# Side-chain choices in a minibinder for the Obg domain

The starting design is a three-helix minibinder of 65 residues, set against the Obg domain of the GTPase Obg from Geotalea daltonii.

Starting design: DEQIREAVRQTLAMSERAAKRVKKGSPFHKLVEEMIAITKNPEDPEEAMRRALEKHAELQALDAQ

Target: MSFIDEVKIHVKSGDGGPGCVSFRHEKFIEFGGPDGGDGGKGGNVIVEASRNLSTLLDLRQHPHQKAGSGKNGMGKDRHGAYGKDLRLLLPVGTVIKDAETDEVLADLTEPGQPLVLLKGGRGGQGNARFATATHKAPRFAQPGEPGEERWLRLELKLM

Backbone model:
């Protein structure tokens, strides 16, 4: 008989923020140039094995885990803040599976460098990036890329 | 003119990838499918990008709930 700990959790990486549509306000100029900045990148979902953990209890009690989304782009060519990464510390010996397909996504056999499990979405481009000699005042920006989500089954093996 | 067409292509590609990753039938999936429809072969690429940006604002509103 083996000793196993197991939980099912929902994880979501952050969405990218949209780009900004903005124009400079300049004295004595009827139409200022575009200055909308890009949206911020959404945060990743990162997993890392730790020898200092021996249970999945915290995740059992908090089964919905979400990285931060990127913020909207801003005027004056300022990009939106990046979404905060979600760092999941898991016991060494944890196998990470997709709960719907049963595919093994990772097997955390030793402490080590962080693994990006879900990638955050790209930020969208602001209107400043679309200005050209023939289109000096674009009135659009690019939306951000949605993040990823999955249900995971985490299985802690003995030994 | 090529820049806006490239932006539309990028937005369509991002939306198609997102549709594969979001739960089918969810409110998020519905909004992503609408974004695909807006950006697939649009008659007016600039208007398509404006409408796509409005859809992103709807996604942000759902995420805040």
């Amino acid at each position: 008989m083996s000793f196993i700990d197991e939980v099912k959790i929902h994880v979501k990486s952050g969405d990218g923020g949209p780009g900004c549509v903005s124009f400079r306000h300049e004295k004595f100029i009827e139409f200022g140039g575009p200055d909308g900045g890009d949206g911020g990148k959404g945060g990743n979902v990162i997993v890392e094995a730790s020898r200092n953990l021996s249970t999945l209890l915290d995740l059992r009690q908090h089964p919905h885990q979400k990285a931060g989304s990127g913020k909207n782009g801003m005027g004056k060519d300022r990009h939106g803040a990046y979404g905060k990464d979600l760092r999941l510390l898991l016991p060494v010996g944890t196998v990470i599976k997709d709960a719907e397909t049963d595919e093994v996504l990772a097997d955390l056999t030793e402490p080590g460098q962080p693994l990006v499990l879900l990638k955050g979405g790209r930020g969208g481009q602001g209107n400043a990036r679309f200005a050209t000699a023939t289109h000096k005042a674009p009135r659009f920006a690019q939306p951000g890329e949605p993040g990823e989500e999955r249900w995971l089954r985490l299985e802690l093996k003995l030994m | 003119d090529e820049q806006i067409r490239e932006a539309v292509r990028q937005t369509l590609a991002m939306s198609e990838r997102a549709a594969k990753r979001v739960k089918k039938g969810s409110p998020f999936h519905k909004l992503v499918e609408e974004m695909i429809a807006i950006t697939k072969n649009p008659e007016d690429p600039e208007e398509a990008m404006r409408r796509a940006l409005e859809k992103h604002a709807e996604l942000q509103a759902l995420d805040a709930q």

The binder lies mainly across target loops, using helices 1 and 3. Its nonpolar side chains meet the target's F130, F140, P143 and P146, while arginines on helix 1 pair with the target's E145 and E148. The end of helix 3 reaches target residues P18, K66 and N72. All structures and changes in binding described here are computed, not measured.

Each variant is built on and compared with the template, meaning the best design so far. Substitutions always refer to the binder.

Problem 1. Binder Q60, on helix 3, rests against the target's P18 and hydrogen-bonds to its N72. What does Q60M do? Solution. Predicted binding is reduced. Methionine only grazes target D15, G16 and S69. Its thioether is a poor stand-in for a hydrogen-bonding amide, and the lost P18 and N72 contacts probably account for the decline.

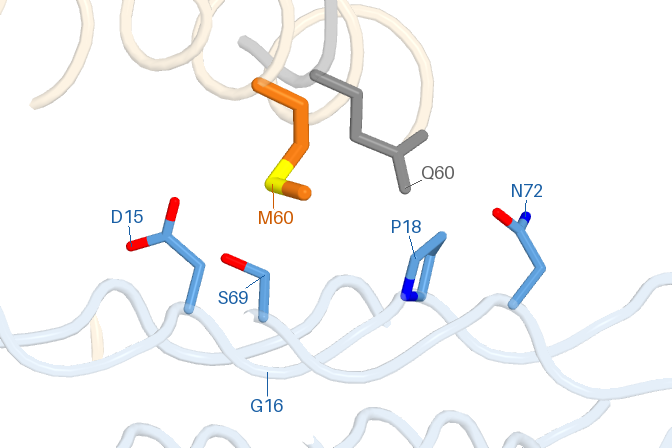
Q60M with target D15, G16, P18, S69 and N72, showing the old side chain in gray, the new one in orange and target residues in blue. Throughout, dashed lines are the polar contacts of just the one model drawn; the text counts only contacts that most of the models share.

Problem 2. On helix 3, A52 touches target P143, and D63 forms a salt bridge with target K66 while lying near the like-charged target D15. How does A52Y+D63I fare? Solution. The pair is predicted to be severely damaging. No reliable bound arrangement emerges, so there are no new contacts to interpret. Tyrosine may crowd P143, and isoleucine cannot form a salt bridge, but neither can be blamed separately.

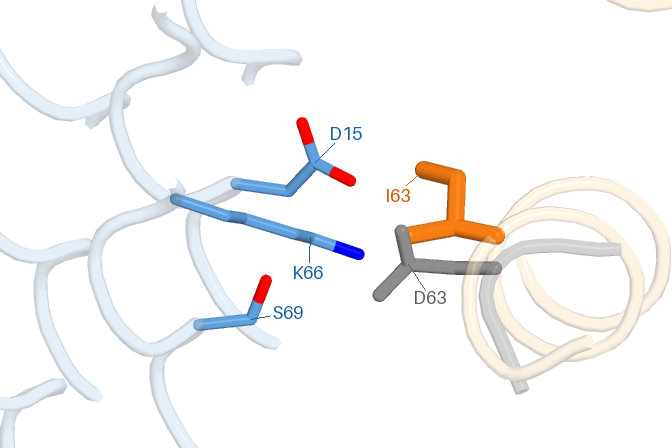
D63I near target D15, K66 and S69, with the variant laid onto the earlier design's pose.

Problem 3. Q10, on helix 1, hydrogen-bonds to target Q142. What follows from Q10Y? Solution. Predicted binding is reduced. Tyrosine leans on target R122 and bonds to target E145 instead, while binder R21 loses its salt bridge to target E148. The smaller, flexible amide seems better placed to engage Q142, and the new contacts apparently do not compensate.

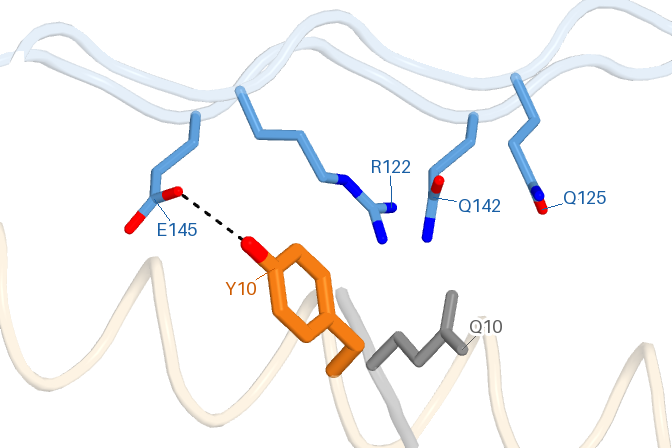
Q10Y with target R122, Q125, Q142 and E145.

Problem 4. L53, on helix 3, sits against target A141. What is the effect of L53V? Solution. It is predicted to be damaging. Valine touches target P143 in place of A141. Its shorter reach may be responsible, and its beta-branched shape generally suits a helix less well than leucine's.

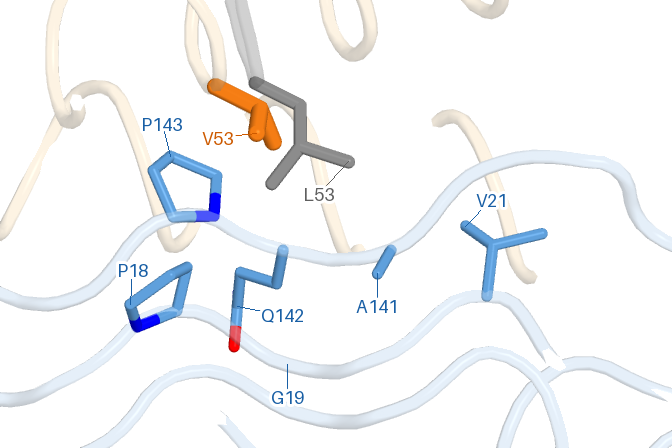
L53V with target P18, A141, Q142 and P143.

Problem 5. On helix 1, Q3 only brushes the target from R129 to T132, and S15 has no lasting target contact. What happens with Q3I+S15W? Solution. Predicted binding is improved, and this variant becomes the template. I3 lies against target F130, while W15 covers target P146 and hydrogen-bonds to the backbone of target G144. Binder R50 also gains contact with target F140. Both substitutions plausibly help by placing nonpolar surface against a ring, although their shares cannot be separated here.

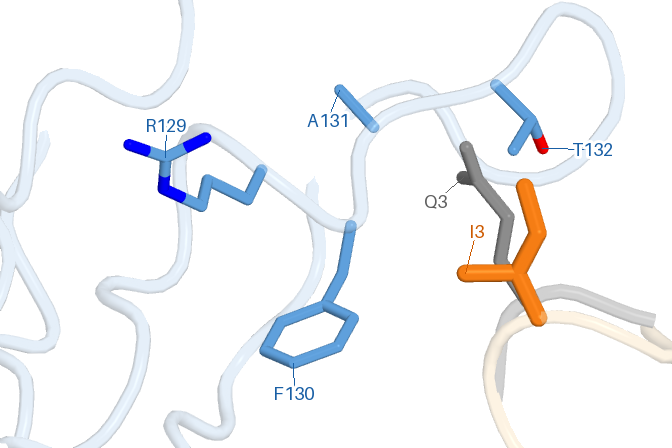
Q3I with target R129, F130, A131 and T132.

Problem 6. A18, on helix 1, touches target P146. How does A18V compare? Solution. Predicted binding is reduced. Valine still meets P146 and some contacts appear elsewhere, but binder W15 loses its bond to target G144, and binder M35 and R50 leave target P143 and F140, respectively. The extra bulk may shift how the binder sits on the loop.

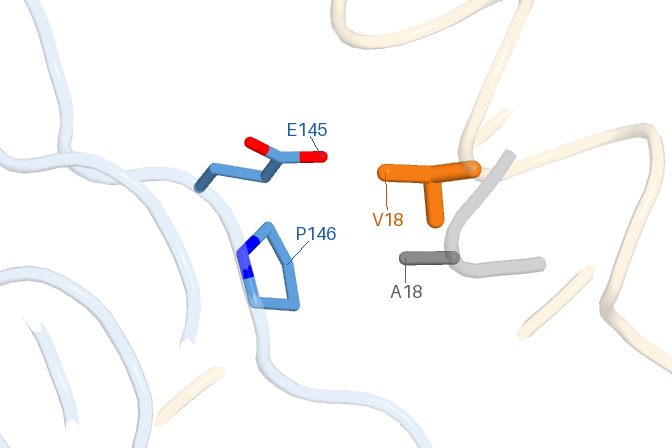
A18V with target E145 and P146.

Problem 7. A7, on helix 1, contacts target F130, and R50, on helix 3, lies along target R139 and F140. What does A7Q+R50L bring? Solution. Predicted binding is greatly reduced. Q7 touches both phenylalanines and hydrogen-bonds to target Q142, whereas L50 keeps only R139. Crowding at position 7 or lost packing at position 50 could contribute, but the contacts do not explain so large a drop.

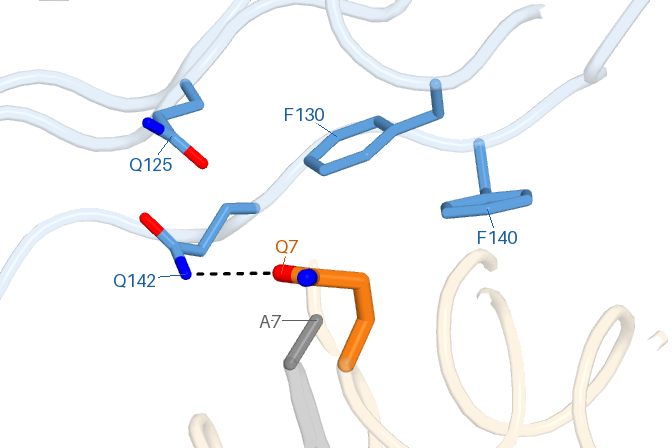
A7Q with target Q125, F130, F140 and Q142.

Problem 8. On helix 3, M49 meets target F140 and Q142, and R50 meets target R139 and F140. What is expected of M49I+R50E? Solution. The combination is predicted to be damaging. I49 retains only F140, E50 finds no steady partner, and binder E46 loses a hydrogen bond to target H135. The longer original side chains probably cover this patch better, though neither substitution is tested alone.

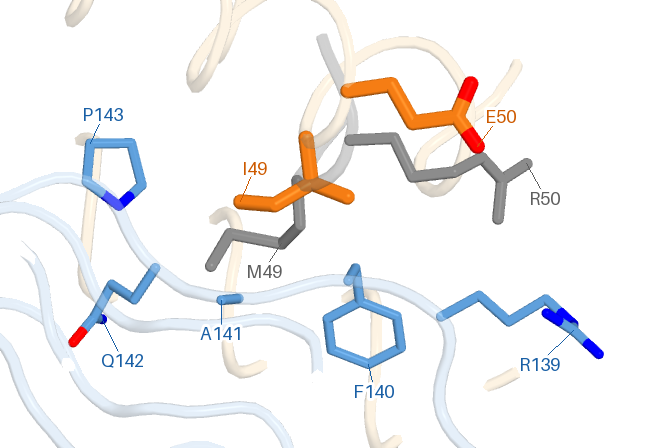
M49I+R50E with target R139, F140 and Q142.

Problem 9. M14, on helix 1, lies against target Q142 and E145. How does M14N turn out? Solution. It is predicted to be advantageous and joins the template. Asparagine keeps only the E145 contact, while binder R21 and R50 lose packing against target E148 and F140, respectively. These changes do not explain the gain, although a small polar residue may suit such polar neighbours better than methionine does.

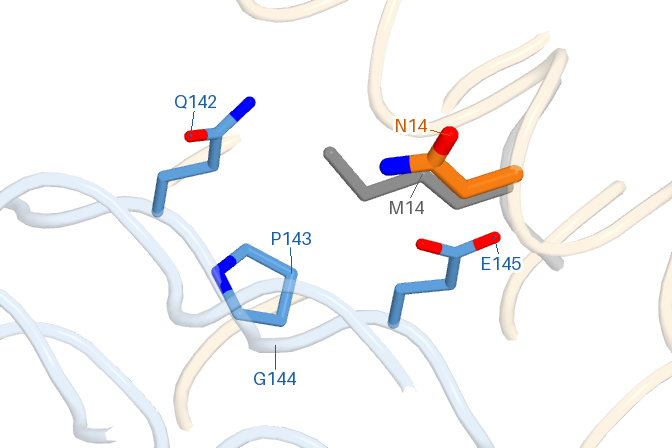
M14N with target Q142, P143, G144 and E145.

Problem 10. R21, on helix 1, now lies near the like-charged target R150. E46, on helix 3, hydrogen-bonds to target H135 and touches both it and target F140. What results from R21I+E46R? Solution. Predicted binding is sharply reduced. I21 rests on target E148, while R46 loses H135 and scarcely reaches F140. Losing the H135 bond may matter, as may removing a positive charge from a largely acidic part of the target.

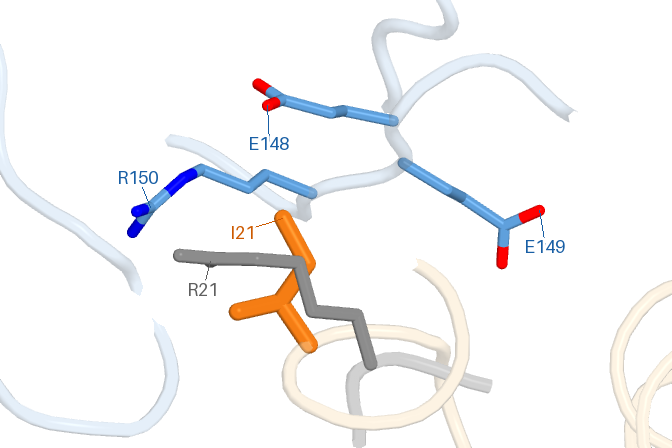
R21I with target E148, E149 and R150.

Problem 11. R17, on helix 1, forms a salt bridge with target E145. What does R17K do? Solution. Predicted binding is essentially unchanged, and the template keeps arginine. Lysine pairs with target E148 instead, which suggests that either positive side chain can find a partner among these glutamates.

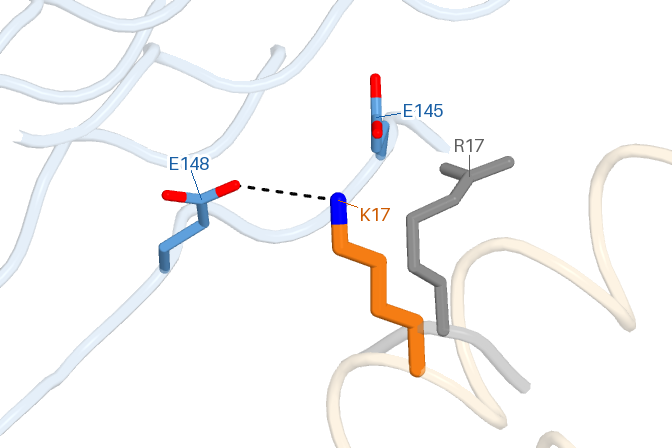
R17K with target E145 and E148.

Problem 12. H56, on helix 3, nestles among target P18, P143 and G144 and hydrogen-bonds to the G144 backbone. How does H56S fare? Solution. The substitution is predicted to be damaging. Serine touches only P143, and binder W15 also loses its bond to G144. The histidine ring appears to span two target loops in a way that serine is too short to copy.

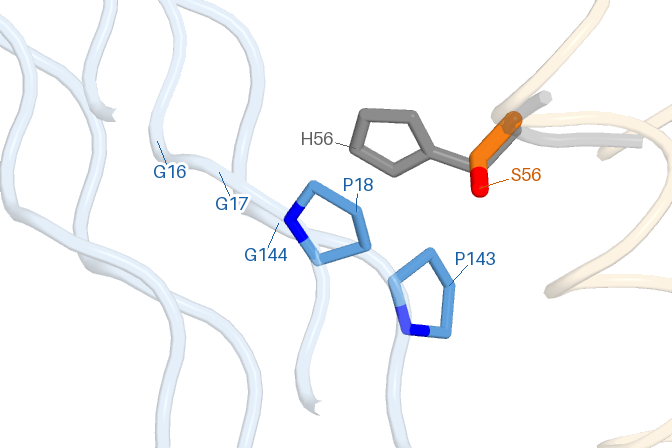
H56S with target G16, P18, P143 and G144.

Problem 13. Binder E46 contacts target H135 and F140, with a hydrogen bond to the histidine. What is the effect of E46D? Solution. It is predicted to be tolerated, with no clear gain, so glutamate stays. Aspartate makes the same contacts, implying that the carboxylate matters more here than the exact side-chain length.

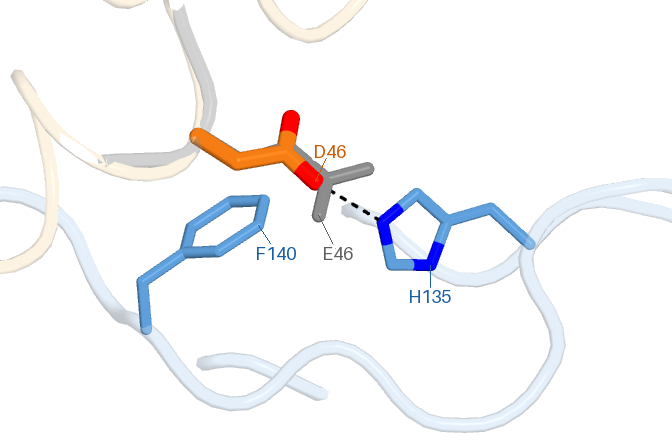
E46D with target H135 and F140.

Problem 14. F28, on helix 2, makes only glancing contact with target P146. What happens with F28R? Solution. Predicted binding is improved, and the substitution is carried forward. Arginine forms salt bridges with target D15 and E149, and binder R50 regains target F140. Pairing with the acids probably outweighs repulsion from the target's nearby K12.

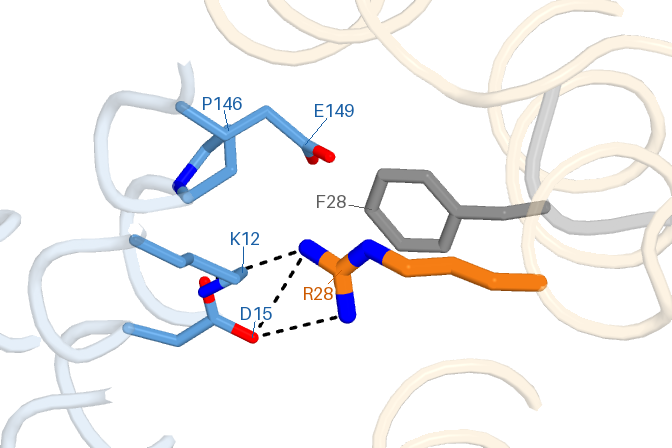
F28R with target K12, D15, P146 and E149.

Problem 15. Binder L53 still rests on target A141. How does L53M compare? Solution. Predicted binding is reduced. Methionine spreads across target P18, A141, Q142 and P143, but binder D63 loses its salt bridge to target K66. Since valine also falls short, leucine's particular shape may matter more than how much of the target the side chain touches.

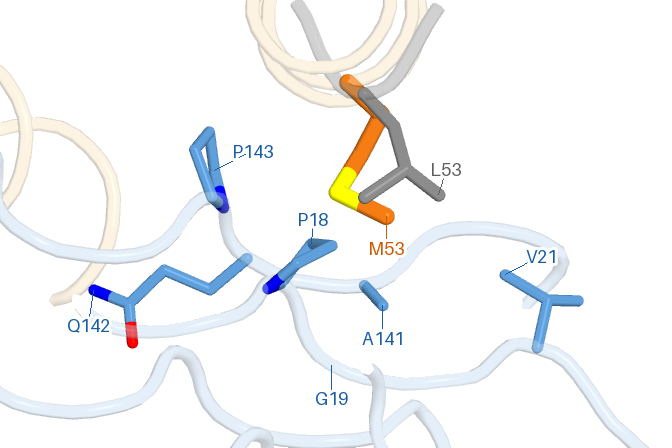
L53M with target P18, A141, Q142 and P143.

Problem 16. Binder W15 lies on target P146 and bonds to the backbone of target G144. What follows from W15A? Solution. It is predicted to be damaging. Alanine makes no lasting contact. Binder R21 trades salt bridges with target D98 and E100 for contacts at target E148 and E149, and binder R28 loses its bridge to E149. This single substitution supports a role for tryptophan itself, probably through its broad ring and its hydrogen-bond donor.

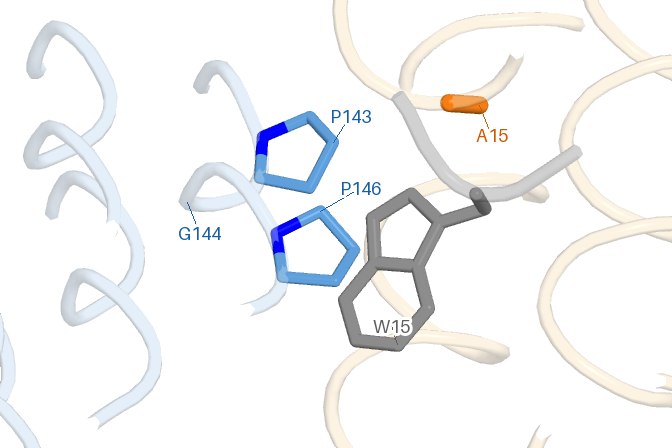
W15A with target P143, G144 and P146.

Problem 17. Binder M49 now touches target F140, Q142 and P143, and binder R50 touches F140. What does M49Y+R50W do? Solution. The pair is predicted to be strongly damaging. Y49 meets target F130, F140 and Q142 and hydrogen-bonds to Q142, while W50 merely skims target R139. Farther along helix 3, H56 swaps its bond to target G144 for one to target G16, and D63 loses its salt bridge to target K66. The bulky rings may together displace the helix.

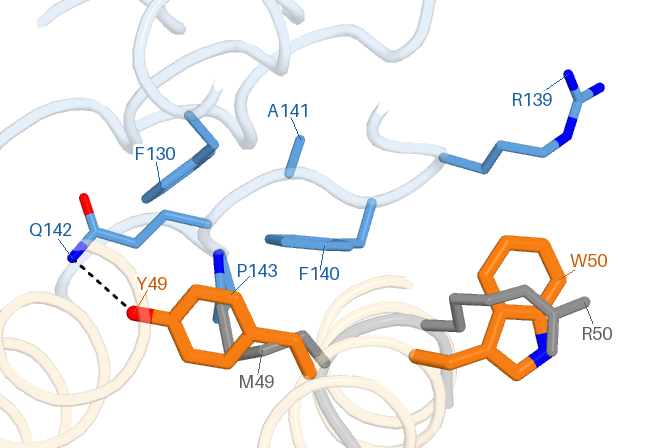
M49Y+R50W with target F130, R139, F140, Q142 and P143.

The best design overall is the variant from Problem 14, which carries Q3I+M14N+S15W+F28R. Its predicted binding is greatly improved over the start, and its interface is modelled with confidence.

Final design: DEIIREAVRQTLANWERAAKRVKKGSPRHKLVEEMIAITKNPEDPEEAMRRALEKHAELQALDAQ

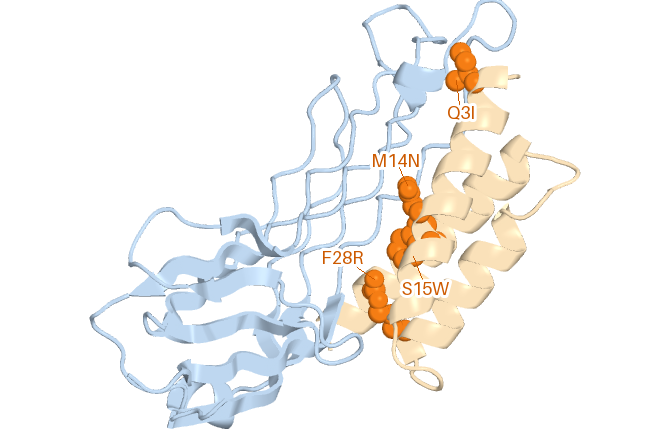
The final complex, with the target in pale blue, the binder in pale orange and the side chains that differ from the start as orange spheres.

The predictions favor a binder that follows the target's loop from F140 to P146, covering its rings and bonding to its backbone. Tryptophan at binder position 15 and histidine at 56 do both, converging on target G144. Leucine is preferred at 53 and a small alanine at 18. Isoleucine at 3 reaches target F130, although its separate contribution is untested.

Around this centre, the predictions favor polar side chains: glutamines at binder positions 10 and 60 for target Q142 and N72, asparagine over methionine at 14, and arginine at 28 for target D15 and E149. Either arginine or lysine serves at 17, and either acid at 46 beside target H135.

The predictions disfavor shrinking binder positions 15 or 56, enlarging 18, and trading the glutamines at 10 and 60 for less polar residues. With less certainty, because the evidence comes from paired substitutions, they also favor keeping the binder's small A7 and A52, its flexible M49 and its charged R21, R50 and D63.